# A nanobody against a Halomonas DUF2835 protein

The target is a DUF2835 domain-containing protein from Halomonas, and the sequence used may represent a single domain. The binder is a 116-residue nanobody. All structures and effects on binding described here come from computational prediction, not from measurement.

Target sequence: MHSIDVILHLSVTECLAYYEGRYDNVRARSVDGRWVVFPAHAVQRVVGHEGVHGVFRITFTDQGRFHHIVPLNRY

Starting nanobody: QVQLVESGGGLVQPGGRLRLSCAASGFTSTIIAMQWYRQSPGTERELVAAITSGGGYTDYGDSVKGRFTISRDNAKTTVYLEMNSLKPEDTATYYCSAFDDDRDYWGRGTQVTVSS

Backbone model:
């Protein structure tokens, strides 16, 4: 298991597009500036009333598969 | 034009202290995060510290945790690095960087030398 902390700023409309399956993946910047790609269904696990805004920890398996996402600092 | 300007580097003895500053100007887009990186000759550039513009979330390289502190002055778009308990291993060129939703930006660097 390994993790990366990413910054997300997604509106409600953008979250709905992912939920409706228009995009398979989300591309976001890590706190240290790297680009990170993960499955769009992960957004559903952290969506709030006004979308997704803040810093989130994404955990991947050693094989690089998405495992878990948790909020660290919601804006 | 977008500029990141570092200052505050210099020569300091082991155990000493320095404060680096990075002044950002010329941005027309929202800066998402700012970072300090460092590089010694013959090595790859490494992350020292990062701070997000929203929420003020901070992160640090393992070798500097507990000794260095990143902070930000929102009014001036300036980021600081307080460096305490400096070691010869901290000798490097320190670079300020920032990113928005499109580009990465880099300063020209400031030299920090820790030596007796």
């Amino acid at each position: 298991m390994h993790s990366i902390d990413v910054i997300l700023h997604l509106s409600v409309t953008e979250c709905l597009a992912y939920y409706e399956g228009r995009y398979d993946n989300v591309r976001a910047r890590s706190v240290d500036g790297r680009w990170v790609v993960f499955p769009a269904h992960a957004v559903q696990r952290v969506v709030g009333h006004e979308g997704v805004h803040g810093v989130f920890r994404i955990t991947f398996t050693d094989q690089g598969r998405f495992h878990h996402i948790v909020p660290l600092n919601r804006y | 034009q977008v500029q990141l300007v570092e200052s505050g580097g210099g020569l300091v003895q082991p155990g000493g202290r320095l404060r680096l500053s990075c002044a950002a100007s010329g941005f027309t887009s929202t800066i998402i995060a700012m970072q300090w990186y460092r590089q010694s000759p013959g090595t790859e550039r490494e992350l020292v510290a990062a701070i997000t513009s929203g929420g003020g979330y901070t992160d640090y390289g393992d070798s500097v945790k507990g000794r260095f502190t990143i902070s930000r002055d929102n009014a001036k778009t300036t980021v600081y690095l307080e460096m305490n308990s400096l070691k010869p291993e901290d000798t490097a060129t320190y670079y300020c960087s920032a990113f928005d939703d499109d580009r990465d930006y880099w300063g020209r660097g400031t030299q920090v030398t820790v030596s007796s």

The site combines target strand residues, including Asp5, Ile7, Arg29, Val55 and Leu72, with a loop carrying Val31 and Asp32. The nanobody meets it with all three binding loops, CDR1 to CDR3, and with framework residues Tyr37 and Leu47, which contact target Asp32. Numbering runs sequentially along each chain and follows no antibody scheme.

Every mutation is in the nanobody. Each mutant is made from and compared with the reference, the best design so far, which is initially the starting sequence.

## The aromatic residues and their neighbours

Relative to the reference, Gly55→Leu, Tyr57→Asn and Phe99→Tyr together greatly weaken the predicted association. In the reference's CDR2, the Gly55 backbone hydrogen-bonds to target Asn73, while Tyr57 hydrogen-bonds to target Asp5 and packs against Val31, Val55 and Leu72. In CDR3, Phe99 lies against target Ile7, Arg29 and Gly33. The mutant cannot be placed reliably, and any of the mutations could be responsible.

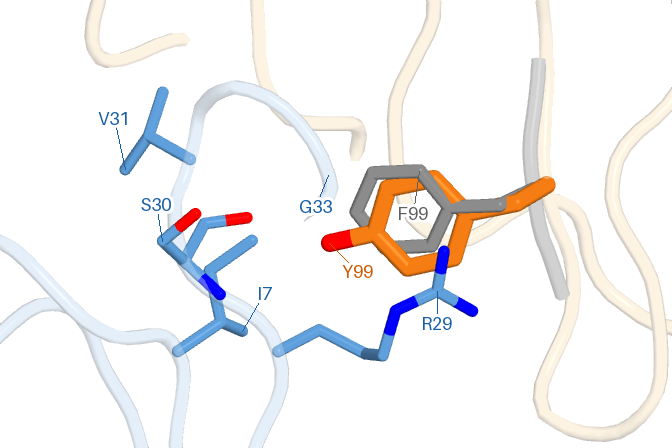
Phe99→Tyr overlaid on the reference pose near target Ile7, Arg29 and Gly33, with the old side chain gray, the new one orange and target residues blue. Only one of the repeated predictions is pictured each time, with dashes for its possible hydrogen bonds; the text goes by what most predictions agree on, which may be fewer bonds.

Once Tyr57→Gly, Phe99→Leu and Asp100→Asn are in the sequence, affinity is expected to be far lower. No dependable complex emerges. Glycine removes everything the Tyr57 side chain offers, making it a plausible cause. Asp100 in CDR3 bonds to target Arg29 through its backbone, which asparagine could in principle still do.

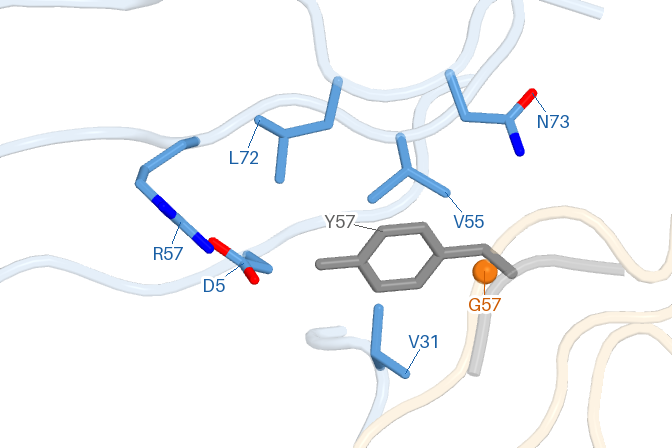
Tyr57→Gly overlaid on the reference pose near target Asp5, Val31, Val55 and Leu72.

The pair Tyr57→Gln and Phe99→Asp is likely a major setback. Both rings give way to polar groups beside nonpolar target residues such as Val31 and Ile7. Lost packing may explain why the mutant finds no convincing position.

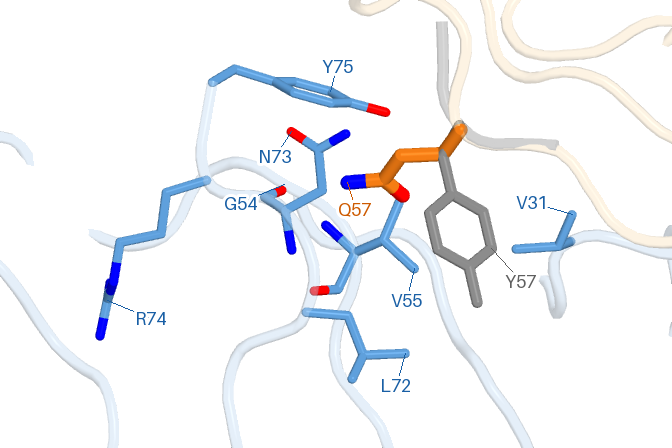
Tyr57→Gln overlaid on the reference pose near target Val31, Val55 and Leu72.

Ala33→Phe, Gln35→Val and Gly54→Leu are jointly predicted to be strongly affinity-reducing. In the reference's CDR1, Ala33 grazes target Ile7 and Val31, and Gln35 grazes target Val31 and Asp32. The Gly54 backbone in CDR2 hydrogen-bonds to target Tyr75. Added bulk at 33 or 54 may obstruct the approach, but the mutant's placement is too uncertain to tell.

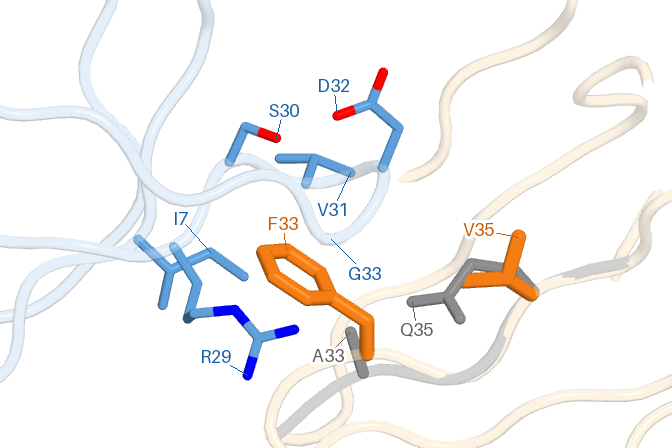
Ala33→Phe and Gln35→Val overlaid on the reference pose near target Ile7, Val31 and Asp32.

Compared with the reference, Tyr57→Ile alone sharply weakens the modelled association, and no reliable binding arrangement remains. Isoleucine is hydrophobic, but it lacks both the broad ring that covers target Val31, Val55 and Leu72 and the hydroxyl that reaches Asp5. Hydrophobicity alone appears insufficient here.

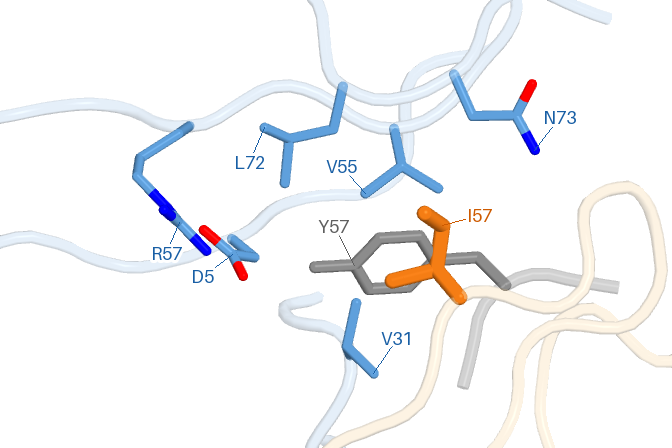
Tyr57→Ile near target Asp5, Val31, Val55 and Leu72.

## CDR3 and the surface around target Arg29

With Gln35→Phe and Asp104→Arg in place, predicted affinity is much lower. Asp104 in CDR3 forms a salt bridge with target Arg29, so arginine would set like charges together. Phenylalanine may also crowd the target's Val31–Asp32 loop. The mutant has no trustworthy pose that could separate these explanations.

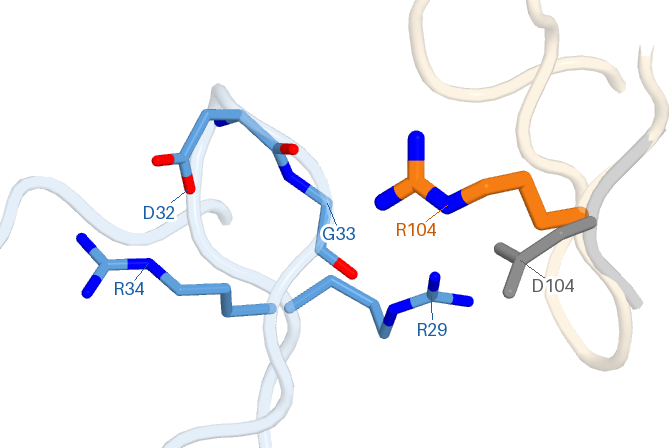
Asp104→Arg overlaid on the reference pose near target Arg29 and Asp32.

Phe99→Val is likely an improvement. Valine gives up the ring's contact with target Ile7 but still packs against Arg29 and Gly33, and the backbone of nanobody Arg103 gains a hydrogen bond to target Arg29. The smaller side chain may let CDR3 settle more favorably around that arginine. This mutant becomes the reference.

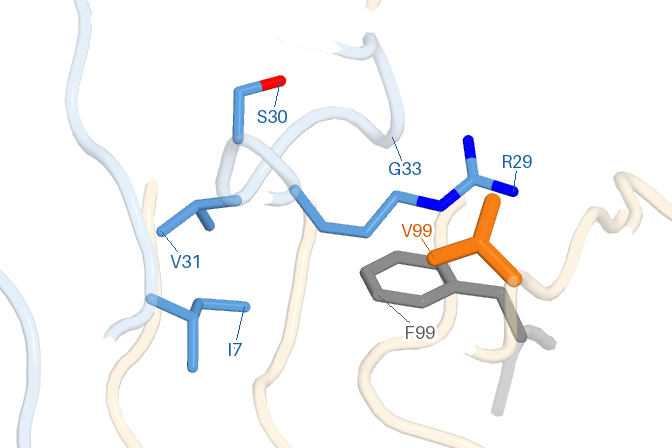
Phe99→Val near target Ile7, Arg29 and Gly33.

The prediction for Asp101→Tyr is strongly affinity-reducing. This CDR3 aspartate only brushes target Arg27 and Trp35, yet without it the complex is no longer modelled with confidence. Such light contacts do not explain the loss, although attraction to Arg27 or an effect on loop shape could matter.

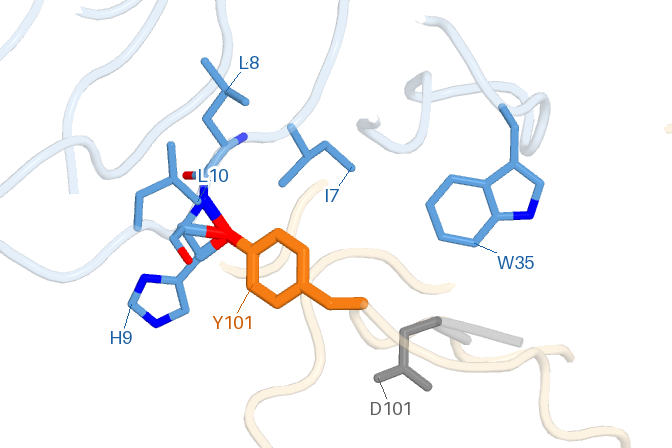
Asp101→Tyr near target Ile7, His9 and Trp35.

## CDR1, CDR2 and the patch at target Ile7

Relative to the reference, Ala33→Asn with Gly54→Thr greatly weakens the computed association, leaving the pose unresolved. Asparagine brings a larger, polar group toward target Ile7 and Val31. Threonine restricts a backbone that, as glycine, bonds to target Tyr75. Either could disturb the fit.

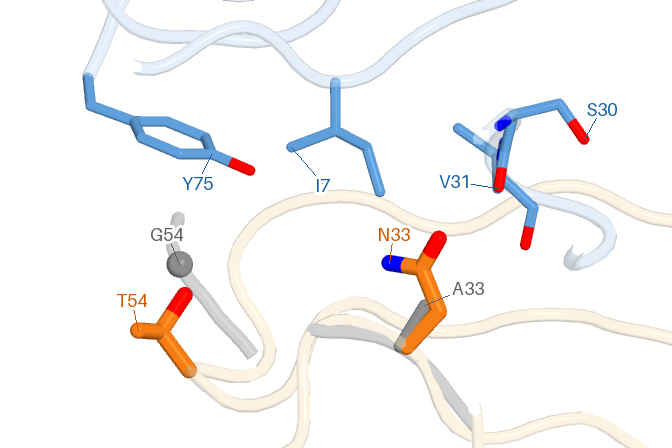
Ala33→Asn and Gly54→Thr overlaid on the reference pose near target Ile7, Val31 and Tyr75.

Once Thr30→Ile is in CDR1, affinity is predicted to be higher. Neither residue makes lasting contact with the target, so contacts do not account for the gain, which may be indirect. Ile30 joins Val99 in the reference.

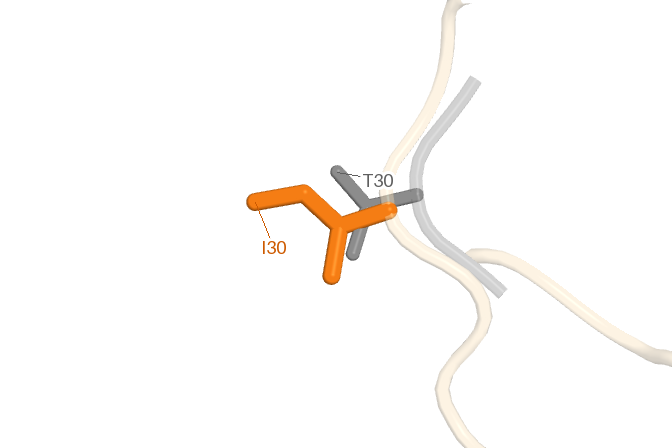
Thr30→Ile, with no target residue close enough to be drawn.

Ala33→Phe on its own is likely a severe setback. Alanine just reaches target Ile7 and Val31, and with phenylalanine there is no credible docked arrangement. The light contact probably marks a narrow gap with no room for a ring, consistent with the earlier mutants that enlarge this residue.

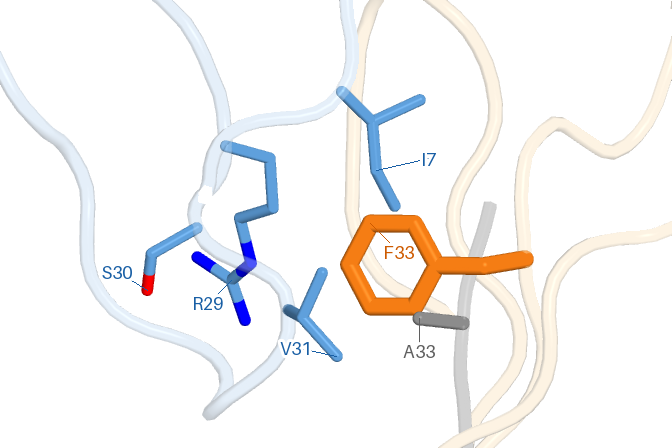
Ala33→Phe near target Ile7 and Val31.

Ile32→Leu and Thr52→Val together are predicted to be affinity-enhancing. Leu32 in CDR1 keeps isoleucine's packing against target Ile7 and Arg29. Val52 in CDR2 keeps threonine's contacts with target Ile7 and Val31 and adds Val55. Exchanging a hydroxyl for a methyl group plausibly suits this nonpolar patch, though neither mutation is tested alone. Both enter the reference.

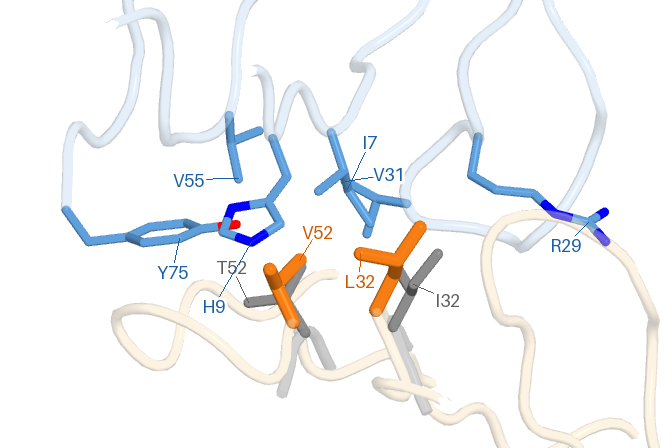
Thr52→Val and Ile32→Leu near target Ile7, Arg29, Val31 and Val55.

## The CDR3 tip and the CDR2 turn

Relative to the reference, Asp102→Arg with Arg103→Asp leaves the predicted association essentially unaltered. Residue 102 still skims target Arg29 and Trp35, and residue 103 still bonds to Arg29 through its backbone. That bond needs no particular side chain and net charge is conserved, which may explain the tolerance. The swap is not retained.

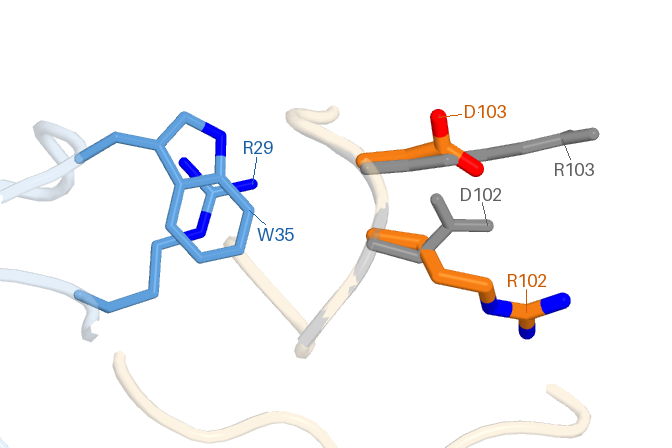
Asp102→Arg and Arg103→Asp near target Arg29 and Trp35.

With Val52→Thr, Asp101→Thr and Arg103→Gly, expected affinity falls steeply, and the nanobody's placement becomes uncertain. Thr52 returns a hydroxyl to the nonpolar patch, but earlier references accommodate it. Suspicion therefore falls more on losing Asp101 near target Arg27, or on glycine loosening the backbone that bonds to target Arg29.

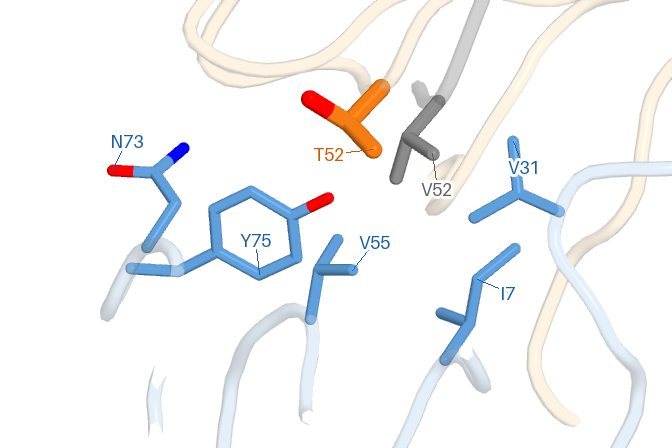
Val52→Thr near target Ile7, Val31 and Val55.

The combination of Gly55→Pro, Tyr57→Ile and Asp104→Glu is likely a large setback, with no well-defined complex. By now Gly55 only brushes target Asn73 and Tyr75, while Tyr57 also packs on Asn73. Ile57 was already damaging alone and could suffice here. Little can thus be inferred about stiffening the turn or lengthening the acid that pairs with target Arg29.

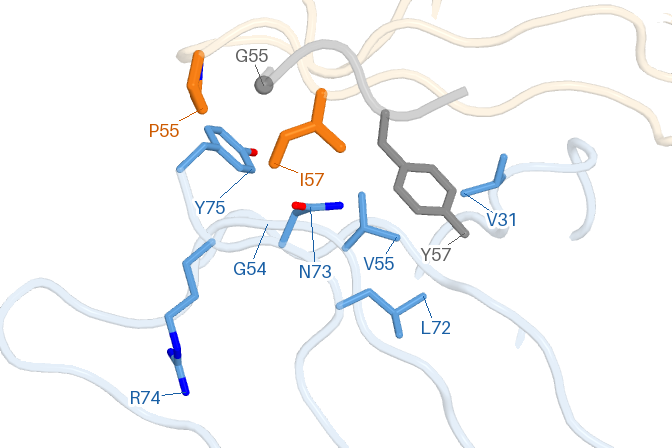
Tyr57→Ile and Gly55→Pro near target Val55, Leu72, Asn73 and Tyr75.

Ser53→Thr with Asp102→Arg and Arg103→Asp is computed to be affinity-enhancing. Residue 102 again grazes target Arg29 and Trp35, and residue 103 keeps its backbone bond to Arg29. Because the swap alone was neutral, Thr53 in CDR2 appears to make the difference in this background. Neither serine nor threonine holds a steady target contact, so the reason is unclear. All three mutations pass into the reference.

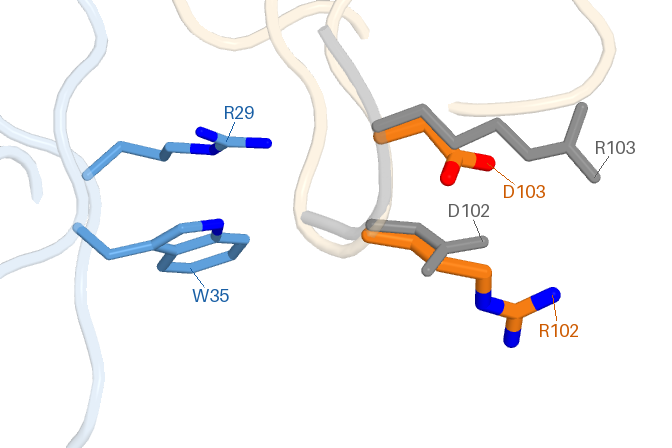
Asp102→Arg and Arg103→Asp near target Arg29 and Trp35.

## Contacts along target Arg29 to Gly33

Against the reference, Leu32→Tyr, Tyr57→Pro and Val99→Ile drastically weaken the predicted association, and no pose is dependable. Leu32, now packing on target Ile7, His9 and Arg29, is enlarged, as is Val99 against Arg29 and Gly33. Crowding is possible, but losing the Tyr57 ring and its bond to target Asp5 may be explanation enough.

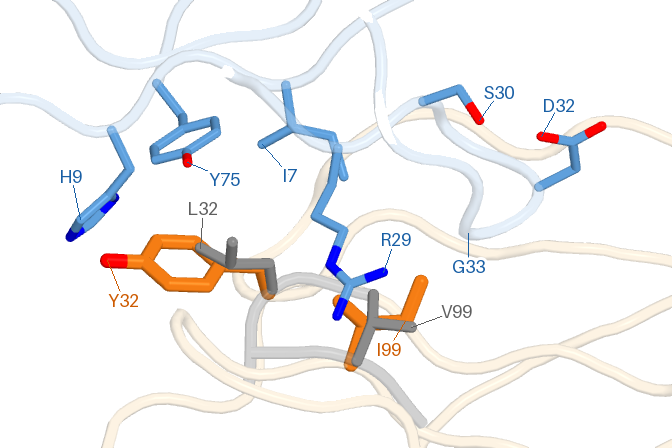
Leu32→Tyr and Val99→Ile overlaid on the reference pose near target Ile7, His9, Arg29 and Gly33.

Once Gln35→Leu is introduced, modelled affinity is lower. In the current reference, Gln35 hydrogen-bonds to the backbone of target Val31 and packs against Asp32. Leucine preserves the packing but cannot make the bond, which probably accounts for the decline. Gln35 stays.

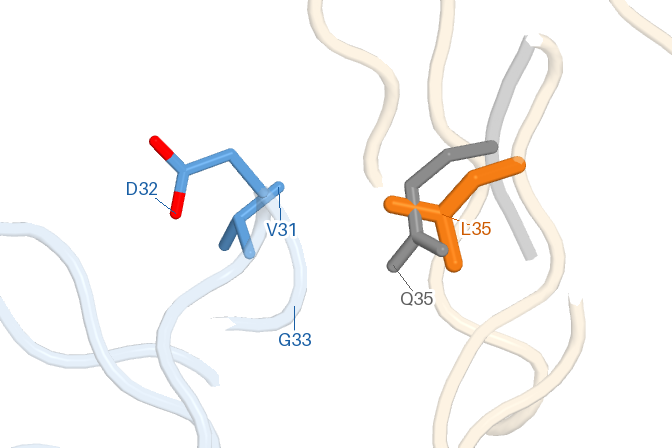
Gln35→Leu near target Val31, Asp32 and Gly33.

Asp100→Ser is likely a wash. Serine makes the same backbone hydrogen bond to target Arg29, suggesting that the carboxylate adds little here. The reference keeps Asp100.

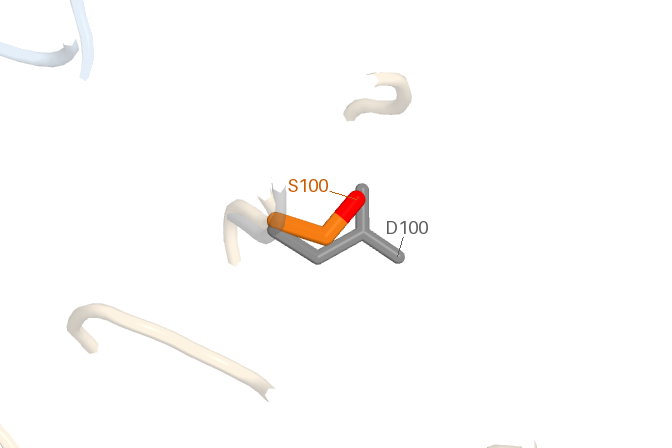
Asp100→Ser, with no target residue close enough to be drawn.

## What the site asks of a binder

The best design overall carries Thr30→Ile, Ile32→Leu, Thr52→Val, Ser53→Thr, Phe99→Val, Asp102→Arg and Arg103→Asp. Its interface is modelled with confidence, and it is predicted to bind far better than the starting nanobody.

Final nanobody: QVQLVESGGGLVQPGGRLRLSCAASGFTSIILAMQWYRQSPGTERELVAAIVTGGGYTDYGDSVKGRFTISRDNAKTTVYLEMNSLKPEDTATYYCSAVDDRDDYWGRGTQVTVSS

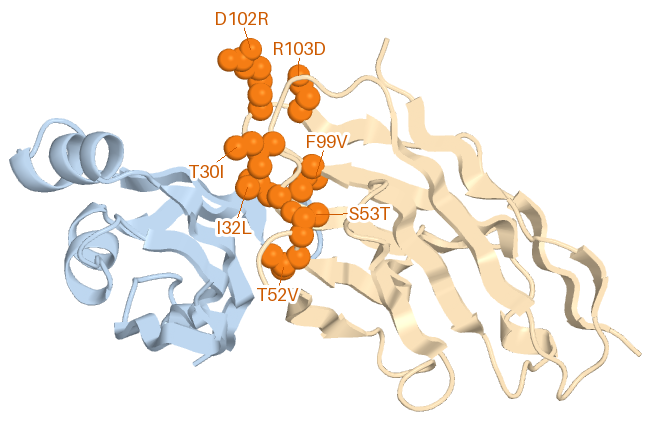
The final complex, with the target pale blue, the nanobody pale orange and side chains that differ from the start as orange spheres.

The predictions favor closely fitted nonpolar side chains over target Ile7, Val31 and Val55, supplied by Leu32, Ala50 and Val52. Beside them they favor tyrosine at 57, whose ring covers the patch and whose hydroxyl reaches target Asp5. At the target's Val31–Asp32 loop, the design keeps Gln35 and Tyr37 as hydrogen-bond partners for the backbone, with Leu47 packing alongside.

Around target Arg29, the predictions favor valine over phenylalanine at 99, with backbone bonds from 100 and 103 and a salt bridge from Asp104. The side chains at 100, 102 and 103 have some latitude, while Ile30 and Thr53 appear to help without steady target contact.

The clearest things to avoid are replacing Tyr57, putting a ring at 33 or 101, and removing the hydrogen-bonding group at 35. Gly54, Gly55 and Asp104 are prudent to keep, although the evidence for them comes only from combined mutations.